Student: The target is an HMA domain-containing protein from Archaeoglobales: MKVRLELSGLSCGGCIGVVKATLENAGAKVEKITLKEVEIEIEGDVEKYLKAIKEVGYDAKLKGKS

The starting binder is an antibody Fv, numbered sequentially along each chain: VH: QVQLQESGPGLVKPSETLSLTCTVSGGSISSLRYVWTWIRQSPGKGLEWIGHIVVFGRPFYNPSLKSRLTISIDTSKTQFSLKLSSVTAADTAIYYCVRLDTRTGLDIWGQGTMVTVSS VL: DIQMTQSPSSLSASVGDRVTITCQASQDIENALNWYQQKPGKAPKLLIYDATKLQTGVPSRFSGSGSGTDFTFTISSLQPEDIATYFCQHDYDTTSAFGGGTKVEIK

The two are predicted to dock like this:
Amino acid sequence: MKVRLELSGLSCGGCIGVVKATLENAGAKVEKITLKEVEIEIEGDVEKYLKAIKEVGYDAKLKGKS
Amino acid sequence: QVQLQESGPGLVKPSETLSLTCTVSGGSISSLRYVWTWIRQSPGKGLEWIGHIVVFGRPFYNPSLKSRLTISIDTSKTQFSLKLSSVTAADTAIYYCVRLDTRTGLDIWGQGTMVTVSS
Amino acid sequence: DIQMTQSPSSLSASVGDRVTITCQASQDIENALNWYQQKPGKAPKLLIYDATKLQTGVPSRFSGSGSGTDFTFTISSLQPEDIATYFCQHDYDTTSAFGGGTKVEIK
Repeated sequence: MKVRLELSGLSCGGCIGVVKATLENAGAKVEKITLKEVEIEIEGDVEKYLKAIKEVGYDAKLKGKS
Repeated sequence: QVQLQESGPGLVKPSETLSLTCTVSGGSISSLRYVWTWIRQSPGKGLEWIGHIVVFGRPFYNPSLKSRLTISIDTSKTQFSLKLSSVTAADTAIYYCVRLDTRTGLDIWGQGTMVTVSS
Repeated sequence: DIQMTQSPSSLSASVGDRVTITCQASQDIENALNWYQQKPGKAPKLLIYDATKLQTGVPSRFSGSGSGTDFTFTISSLQPEDIATYFCQHDYDTTSAFGGGTKVEIK
């Protein structure tokens, strides 16, 4: 399942690396990421990934599914 | 107080692999707040971002170097490293290891190490 | 790739002068722009991050402005110790790049 998350609290390209690493370690395939948005391919509940992003100091909310 | 120190050979022959290690002291390399960065500076070309690595992630590379470049991190040794294969005279530079603070910028720099590619 | 065009490449000014350096990004980078100072024989030092924010311990005569593609770095009153090369850097995406640098000298 492909989902788009809106990201907030990222101020630099290195923050992109942190979010990408966090999502991949939680089991997502990261397709596209910017300071404002990430597209991931996941299995199961999106809430797992939202919580993982919050734990590293950023925020995310679901924008859409495809 | 966190300090970064580059180490490795100062002279590398053309076509061989340049290998550098950065030792981080006075702090942990395991935090997701920080990103570990390599930057080089040639006398005529200014500062060039080489790439960076997050402690539990894959590295990101400058596209112009990507095919020859490996960056890795070793948390047990509190080190991160750079390998650049097939070097030429164009790779002669001062190489810096640098901490990126994700809240600000490249805030802690090593002193730099001169690497010369010559026969 | 996002390219940074920095100008001028060098300048000379007198102590007390206002110094202005510009950087232009090849695309919109919002405020993801930093400024660094490098004195001869030393590693660069972070001065300004997020286009306008002063790093801890940096004198207030240094400032940054701009967003999007056009950015300005200002020294309000040049001091002798400000002889250095200044660099901008974007940190907008998964890669990064520096401007070509501006060498600042005293007349």

How does it sit?

Tutor: All structures and binding changes here are computed, and no measurement confirms them. The heavy chain covers a target helix: V35 lies against the target's G14, V54 against G17 and V18, F60 against G17 and K20, and T102 against C12 and C15. Light-chain D91 touches the target's C12 and hydrogen-bonds to the G13 backbone. At a target loop, light-chain Y92 rests on L35 and E30 forms a salt bridge with K36.

Student: Heavy-chain V35, in CDR-H1, meets the target's G14, and F56, in CDR-H2, grazes A21 and N25. Do V35M and F56L together favour complex formation?

Tutor: It is predicted to be strongly disfavoured, and no reliable pose emerges. Methionine may be too long for the space over G14, but this variant cannot separate the two mutations.

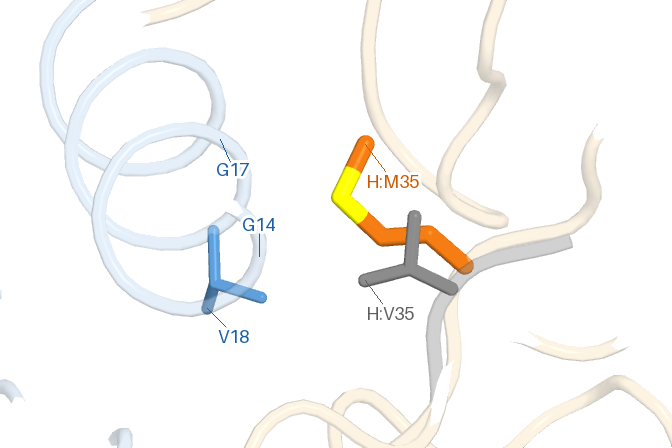
Heavy-chain V35M beside target G14, G17 and V18, with the old side chain gray, the new one orange and target residues blue. Dashes in these pictures mark polar contacts in a single prediction; the description keeps to bonds found in a majority of the models.

Student: Heavy-chain G57 just reaches the target's A21, and L100, in CDR-H3, brushes G14. How does predicted affinity change with G57L plus L100I?

Tutor: It holds about steady, so the start remains the running best. The pose shifts: L57 meets the target's A21, T22 and N25, and I100 meets C12. However, heavy-chain V35 loses G14, V54 loses G17 and T102 loses C15, so gains and losses seem to cancel.

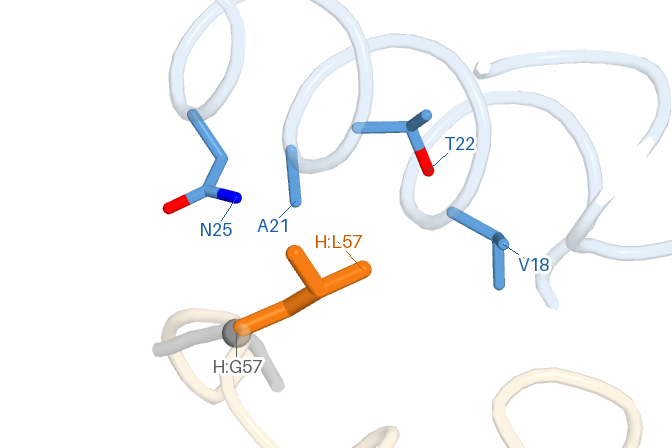
Heavy-chain G57L near target V18, A21, T22 and N25, with the old binder laid onto the new pose.

Student: Light-chain Y92, in CDR-L3, rests on the target's L35. Is Y92K favourable or unfavourable?

Tutor: Very unfavourable in the prediction, with no dependable pose. Lysine probably covers leucine less well than a ring does, and it brings positive charge near the target's K36.

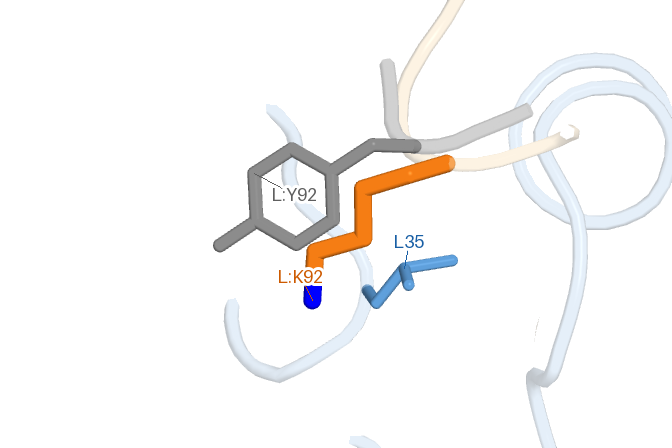
Light-chain Y92K beside target L35.

Student: Heavy-chain V54, in CDR-H2, sits against the target's G17 and V18. Does V54I sacrifice binding strength?

Tutor: Yes, predicted strength drops, and the pose becomes uncertain. Glycine lets a partner come right up to the helix backbone, so there may be no room for even one more carbon.

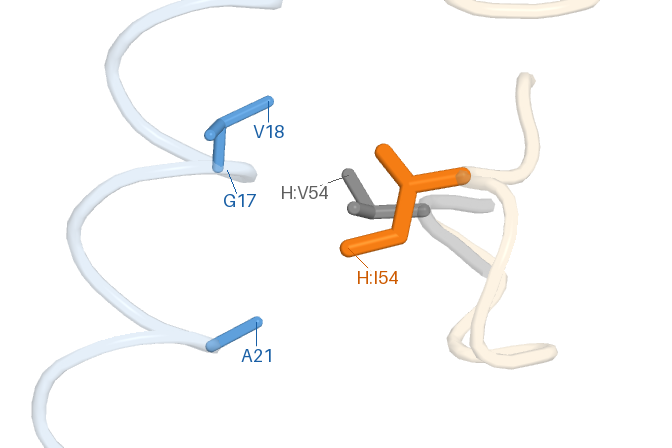
Heavy-chain V54I near target G17, V18 and A21.

Student: Heavy-chain F60, also in CDR-H2, covers the target's G17 and K20. Does F60W favour the complex?

Tutor: Predicted formation is essentially unaffected, and the mutation is not kept. Tryptophan holds G17 but not K20. Heavy-chain F56 and R58 gain contacts further along the helix while V35, V54 and T102 lose some, which looks like an even trade.

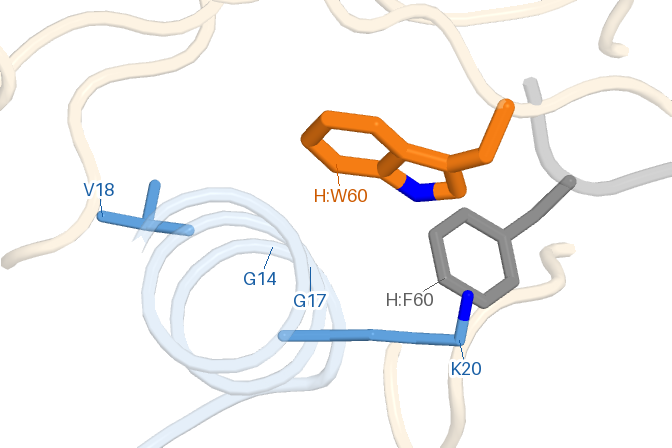
Heavy-chain F60W near target G14, G17, V18 and K20.

Student: Light-chain A32, in CDR-L1, only skims the target's S11. What does A32V do to predicted affinity?

Tutor: It rises, making this the running best. Valine lightly touches the target's S11, C12 and L35. It may fill a small gap, though such faint contacts explain little.

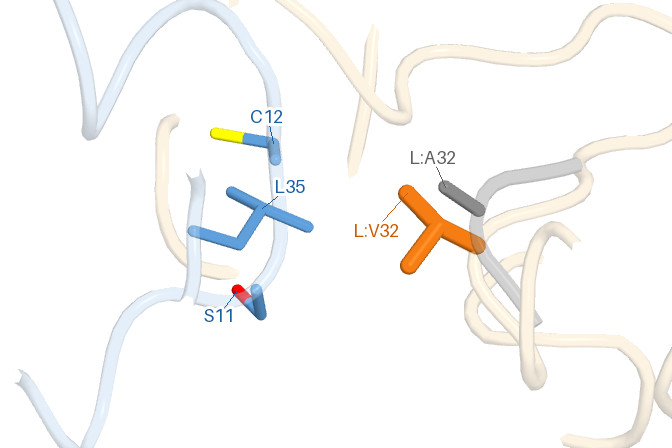
Light-chain A32V near target S11, C12 and L35.

Student: Heavy-chain L32, in CDR-H1, touches the target's V18, and F56 grazes A21 and N25. Are L32H and F56L together favourable or unfavourable?

Tutor: Favourable, by prediction, and both join light-chain A32V in the running best. H32 spans the target's V18 and V56, L56 settles against A21 and T22, and light-chain V32 closes onto C12. Either mutation could be responsible. Since F56L is tolerated here, V35M becomes the likelier cause of the earlier loss.

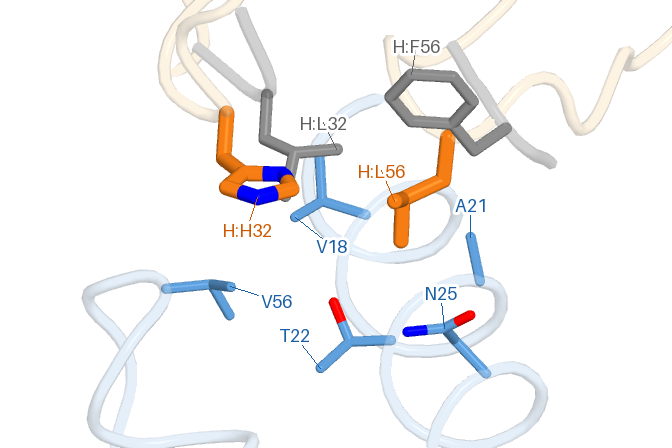
Heavy-chain L32H and F56L near target V18, A21, T22, N25 and V56.

Student: Heavy-chain F60 still covers the target's G17 and K20. Does F60Y cost binding strength?

Tutor: No, predicted strength is about preserved, and the running best keeps F60. Tyrosine stays on G17 and hydrogen-bonds to its backbone, but loses the K20 contact. The new bond may merely repay the cost of taking a hydroxyl out of water.

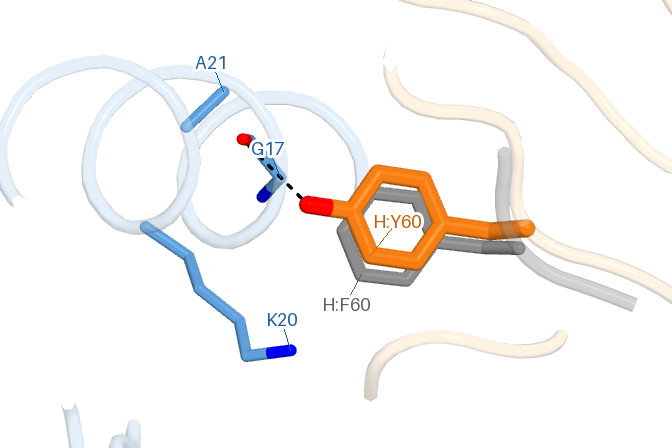
Heavy-chain F60Y near target G17, K20 and A21.

Student: Heavy-chain H32 lies across the target's V18 and V56. Is complex formation favoured or disfavoured by H32V?

Tutor: Disfavoured, in the model. Valine touches the same residues, so the contacts leave this unexplained. Histidine's flat shape or polarity may matter.

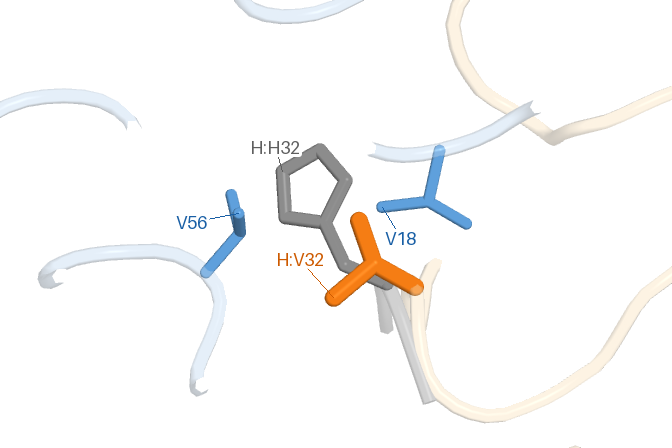
Heavy-chain H32V beside target V18 and V56.

Student: Starting again from H32 on those valines, how does predicted affinity respond to heavy-chain H32I?

Tutor: It falls sharply. Isoleucine reaches both valines, but heavy-chain L56 loses the target's A21 and light-chain V32 loses C12. A side chain branched near the backbone may disturb how the binder sits, and hydrophobicity alone seems insufficient.

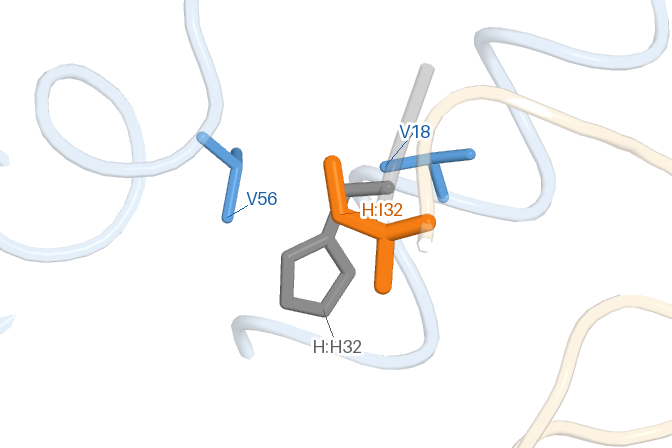
Heavy-chain H32I beside target V18 and V56.

Student: Light-chain D93, in CDR-L3, has only glancing contact with the target's G13 and I16. Is D93V favourable or unfavourable?

Tutor: It is predicted to be highly unfavourable. Valine presses against I16, but heavy-chain H32 loses the target's V18 and T102 loses C12. Aspartate may help shape its loop or suit a partly wet edge of the interface.

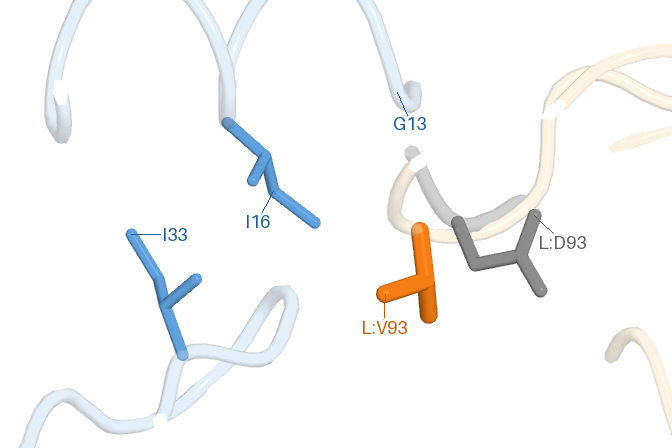
Light-chain D93V near target G13, I16 and I33.

Student: Back at heavy-chain F60, over the target's G17 and K20, does F60H give up strength?

Tutor: Yes, predicted strength declines. Histidine only brushes those residues, and heavy-chain H32, L56 and T102 lose the target's V18, A21 and C12, respectively. A smaller, more polar ring probably covers this flat patch poorly.

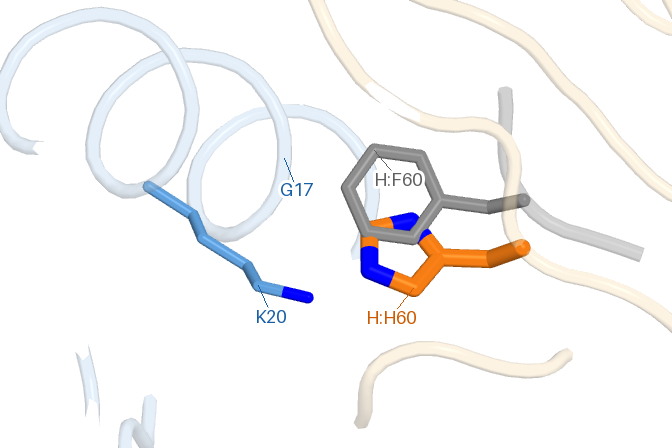
Heavy-chain F60H beside target G17 and K20.

Student: And does replacing that same phenylalanine through heavy-chain F60V favour the complex?

Tutor: The prediction disfavours it. Valine makes no lasting target contact, and the heavy-chain contacts with V18 through H32 and C12 through T102 go again. Phenylalanine, tyrosine and tryptophan perform alike, which suggests that this position needs a large ring to reach the helix.

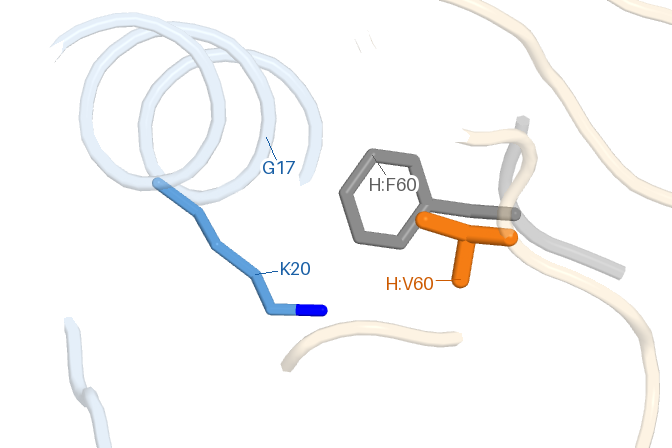
Heavy-chain F60V near target G17 and K20.

Student: With heavy-chain H32 on the target's V18 and V56, what happens to predicted affinity with H32W?

Tutor: It falls. Tryptophan keeps both valines and adds the target's A21, while heavy-chain L56 loses A21. The larger ring may crowd its neighbour. Histidine's compact ring appears to suit this spot better than either a bulky ring or a branched side chain.

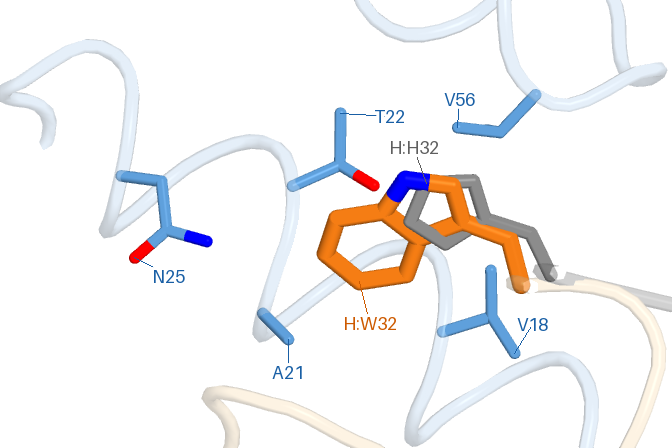
Heavy-chain H32W near target V18, A21, T22, N25 and V56.

Student: Heavy-chain V55, in CDR-H2, has no persistent target contact. Is V55P favourable or unfavourable?

Tutor: Favourable in the model, and it enters the running best. Proline makes no stable contact either, so contacts cannot account for the gain. Its restricted backbone may steady the loop between heavy-chain V54 and L56, which both touch the helix.

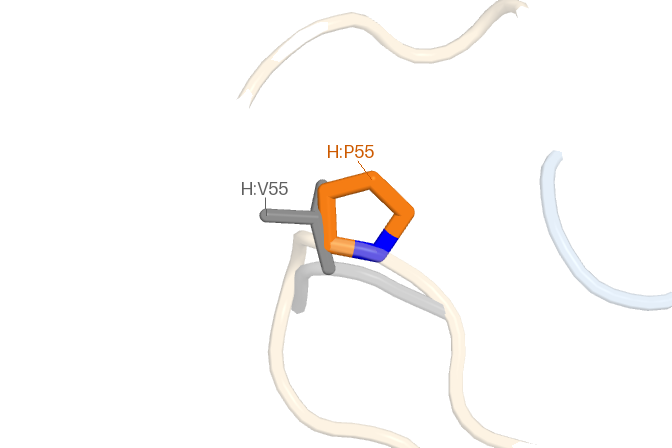
Heavy-chain V55P, with no target residue close enough to be drawn.

Student: Light-chain D93 sits at the edge of the target's G13 and I16. Does D93W sacrifice strength?

Tutor: Yes, a great deal of predicted strength is lost. Tryptophan only skims G13, I16 and I33. Light-chain E30 loses its salt bridge with the target's K36, light-chain T94 leaves I16, and heavy-chain T102 leaves C12. With both a small and a large hydrophobic replacement faring badly, aspartate's polarity or structural role probably matters.

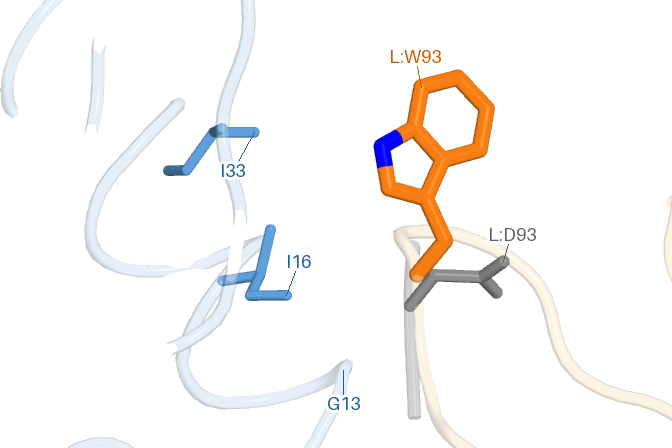
Light-chain D93W near target G13, I16 and I33.

Student: Heavy-chain L56 nestles against the target's A21 and T22. Is complex formation favoured or disfavoured by the reversion L56F?

Tutor: Strongly disfavoured, according to the prediction. Phenylalanine merely grazes A21 and N25, while heavy-chain H32 loses the target's V18 and T102 loses G14. This isolates leucine's contribution in the present background, and suggests that it fits the helix surface better than a rigid ring.

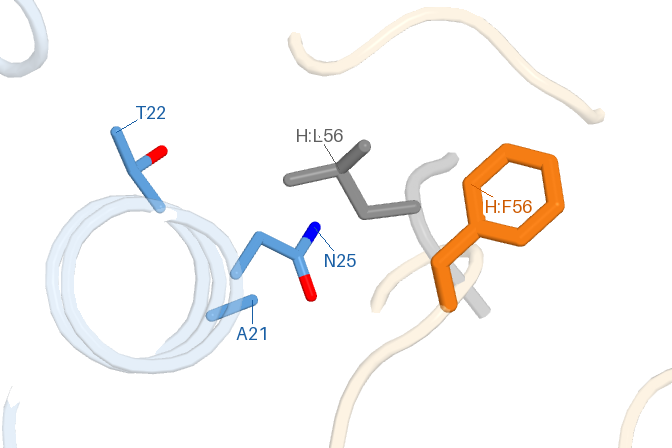
Heavy-chain L56F near target A21, T22 and N25.

Student: Which design is best overall?

Tutor: The one with heavy-chain L32H, V55P and F56L and light-chain A32V. It is predicted to bind far better than the start, with a confidently modelled interface: VH: QVQLQESGPGLVKPSETLSLTCTVSGGSISSHRYVWTWIRQSPGKGLEWIGHIVPLGRPFYNPSLKSRLTISIDTSKTQFSLKLSSVTAADTAIYYCVRLDTRTGLDIWGQGTMVTVSS VL: DIQMTQSPSSLSASVGDRVTITCQASQDIENVLNWYQQKPGKAPKLLIYDATKLQTGVPSRFSGSGSGTDFTFTISSLQPEDIATYFCQHDYDTTSAFGGGTKVEIK

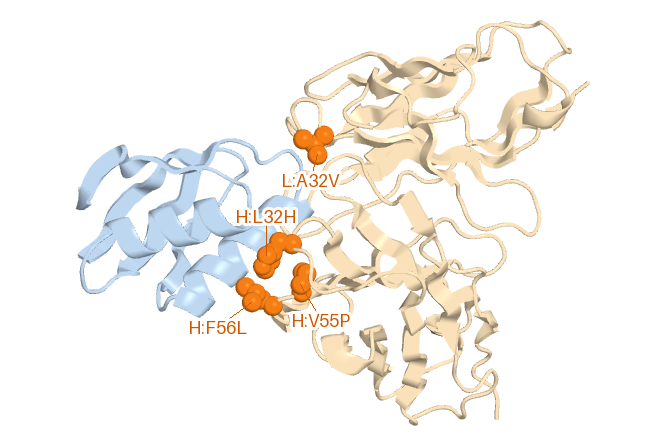
The whole final complex, with the target pale blue, the binder pale orange and side chains that differ from the start as orange spheres.

Student: So what does this target want from a binder?

Tutor: The predictions favour a close fit along its glycine-rich helix. On the heavy chain, that means small valines at 35 and 54 over the target's G14 and G17, a large aromatic at 60 over G17, and leucine at 56 against A21 and T22. Histidine at 32 spans V18 and V56, although it is never compared with the original leucine in isolation. Proline at 55 seems to help indirectly. Heavy-chain T102 covers C12, G14 and C15 and hydrogen-bonds with S11, while R58 pairs with E24 despite lying near the like-charged K20.

On the light chain, the predictions favour valine at 32 beside the target's C12, tyrosine at 92 on L35, and aspartate kept at 93. D91 bonds to the G13 backbone, T94 rests on I16 and E30 pairs with K36, though none of these is varied.

They argue against extra bulk at heavy-chain 54 and probably 35, a smaller residue at 60, phenylalanine at 56, and valine, isoleucine or tryptophan at 32. They also disfavour lysine at light-chain 92 and hydrophobic replacements at 93. An added contact often brings no predicted benefit when others are lost elsewhere.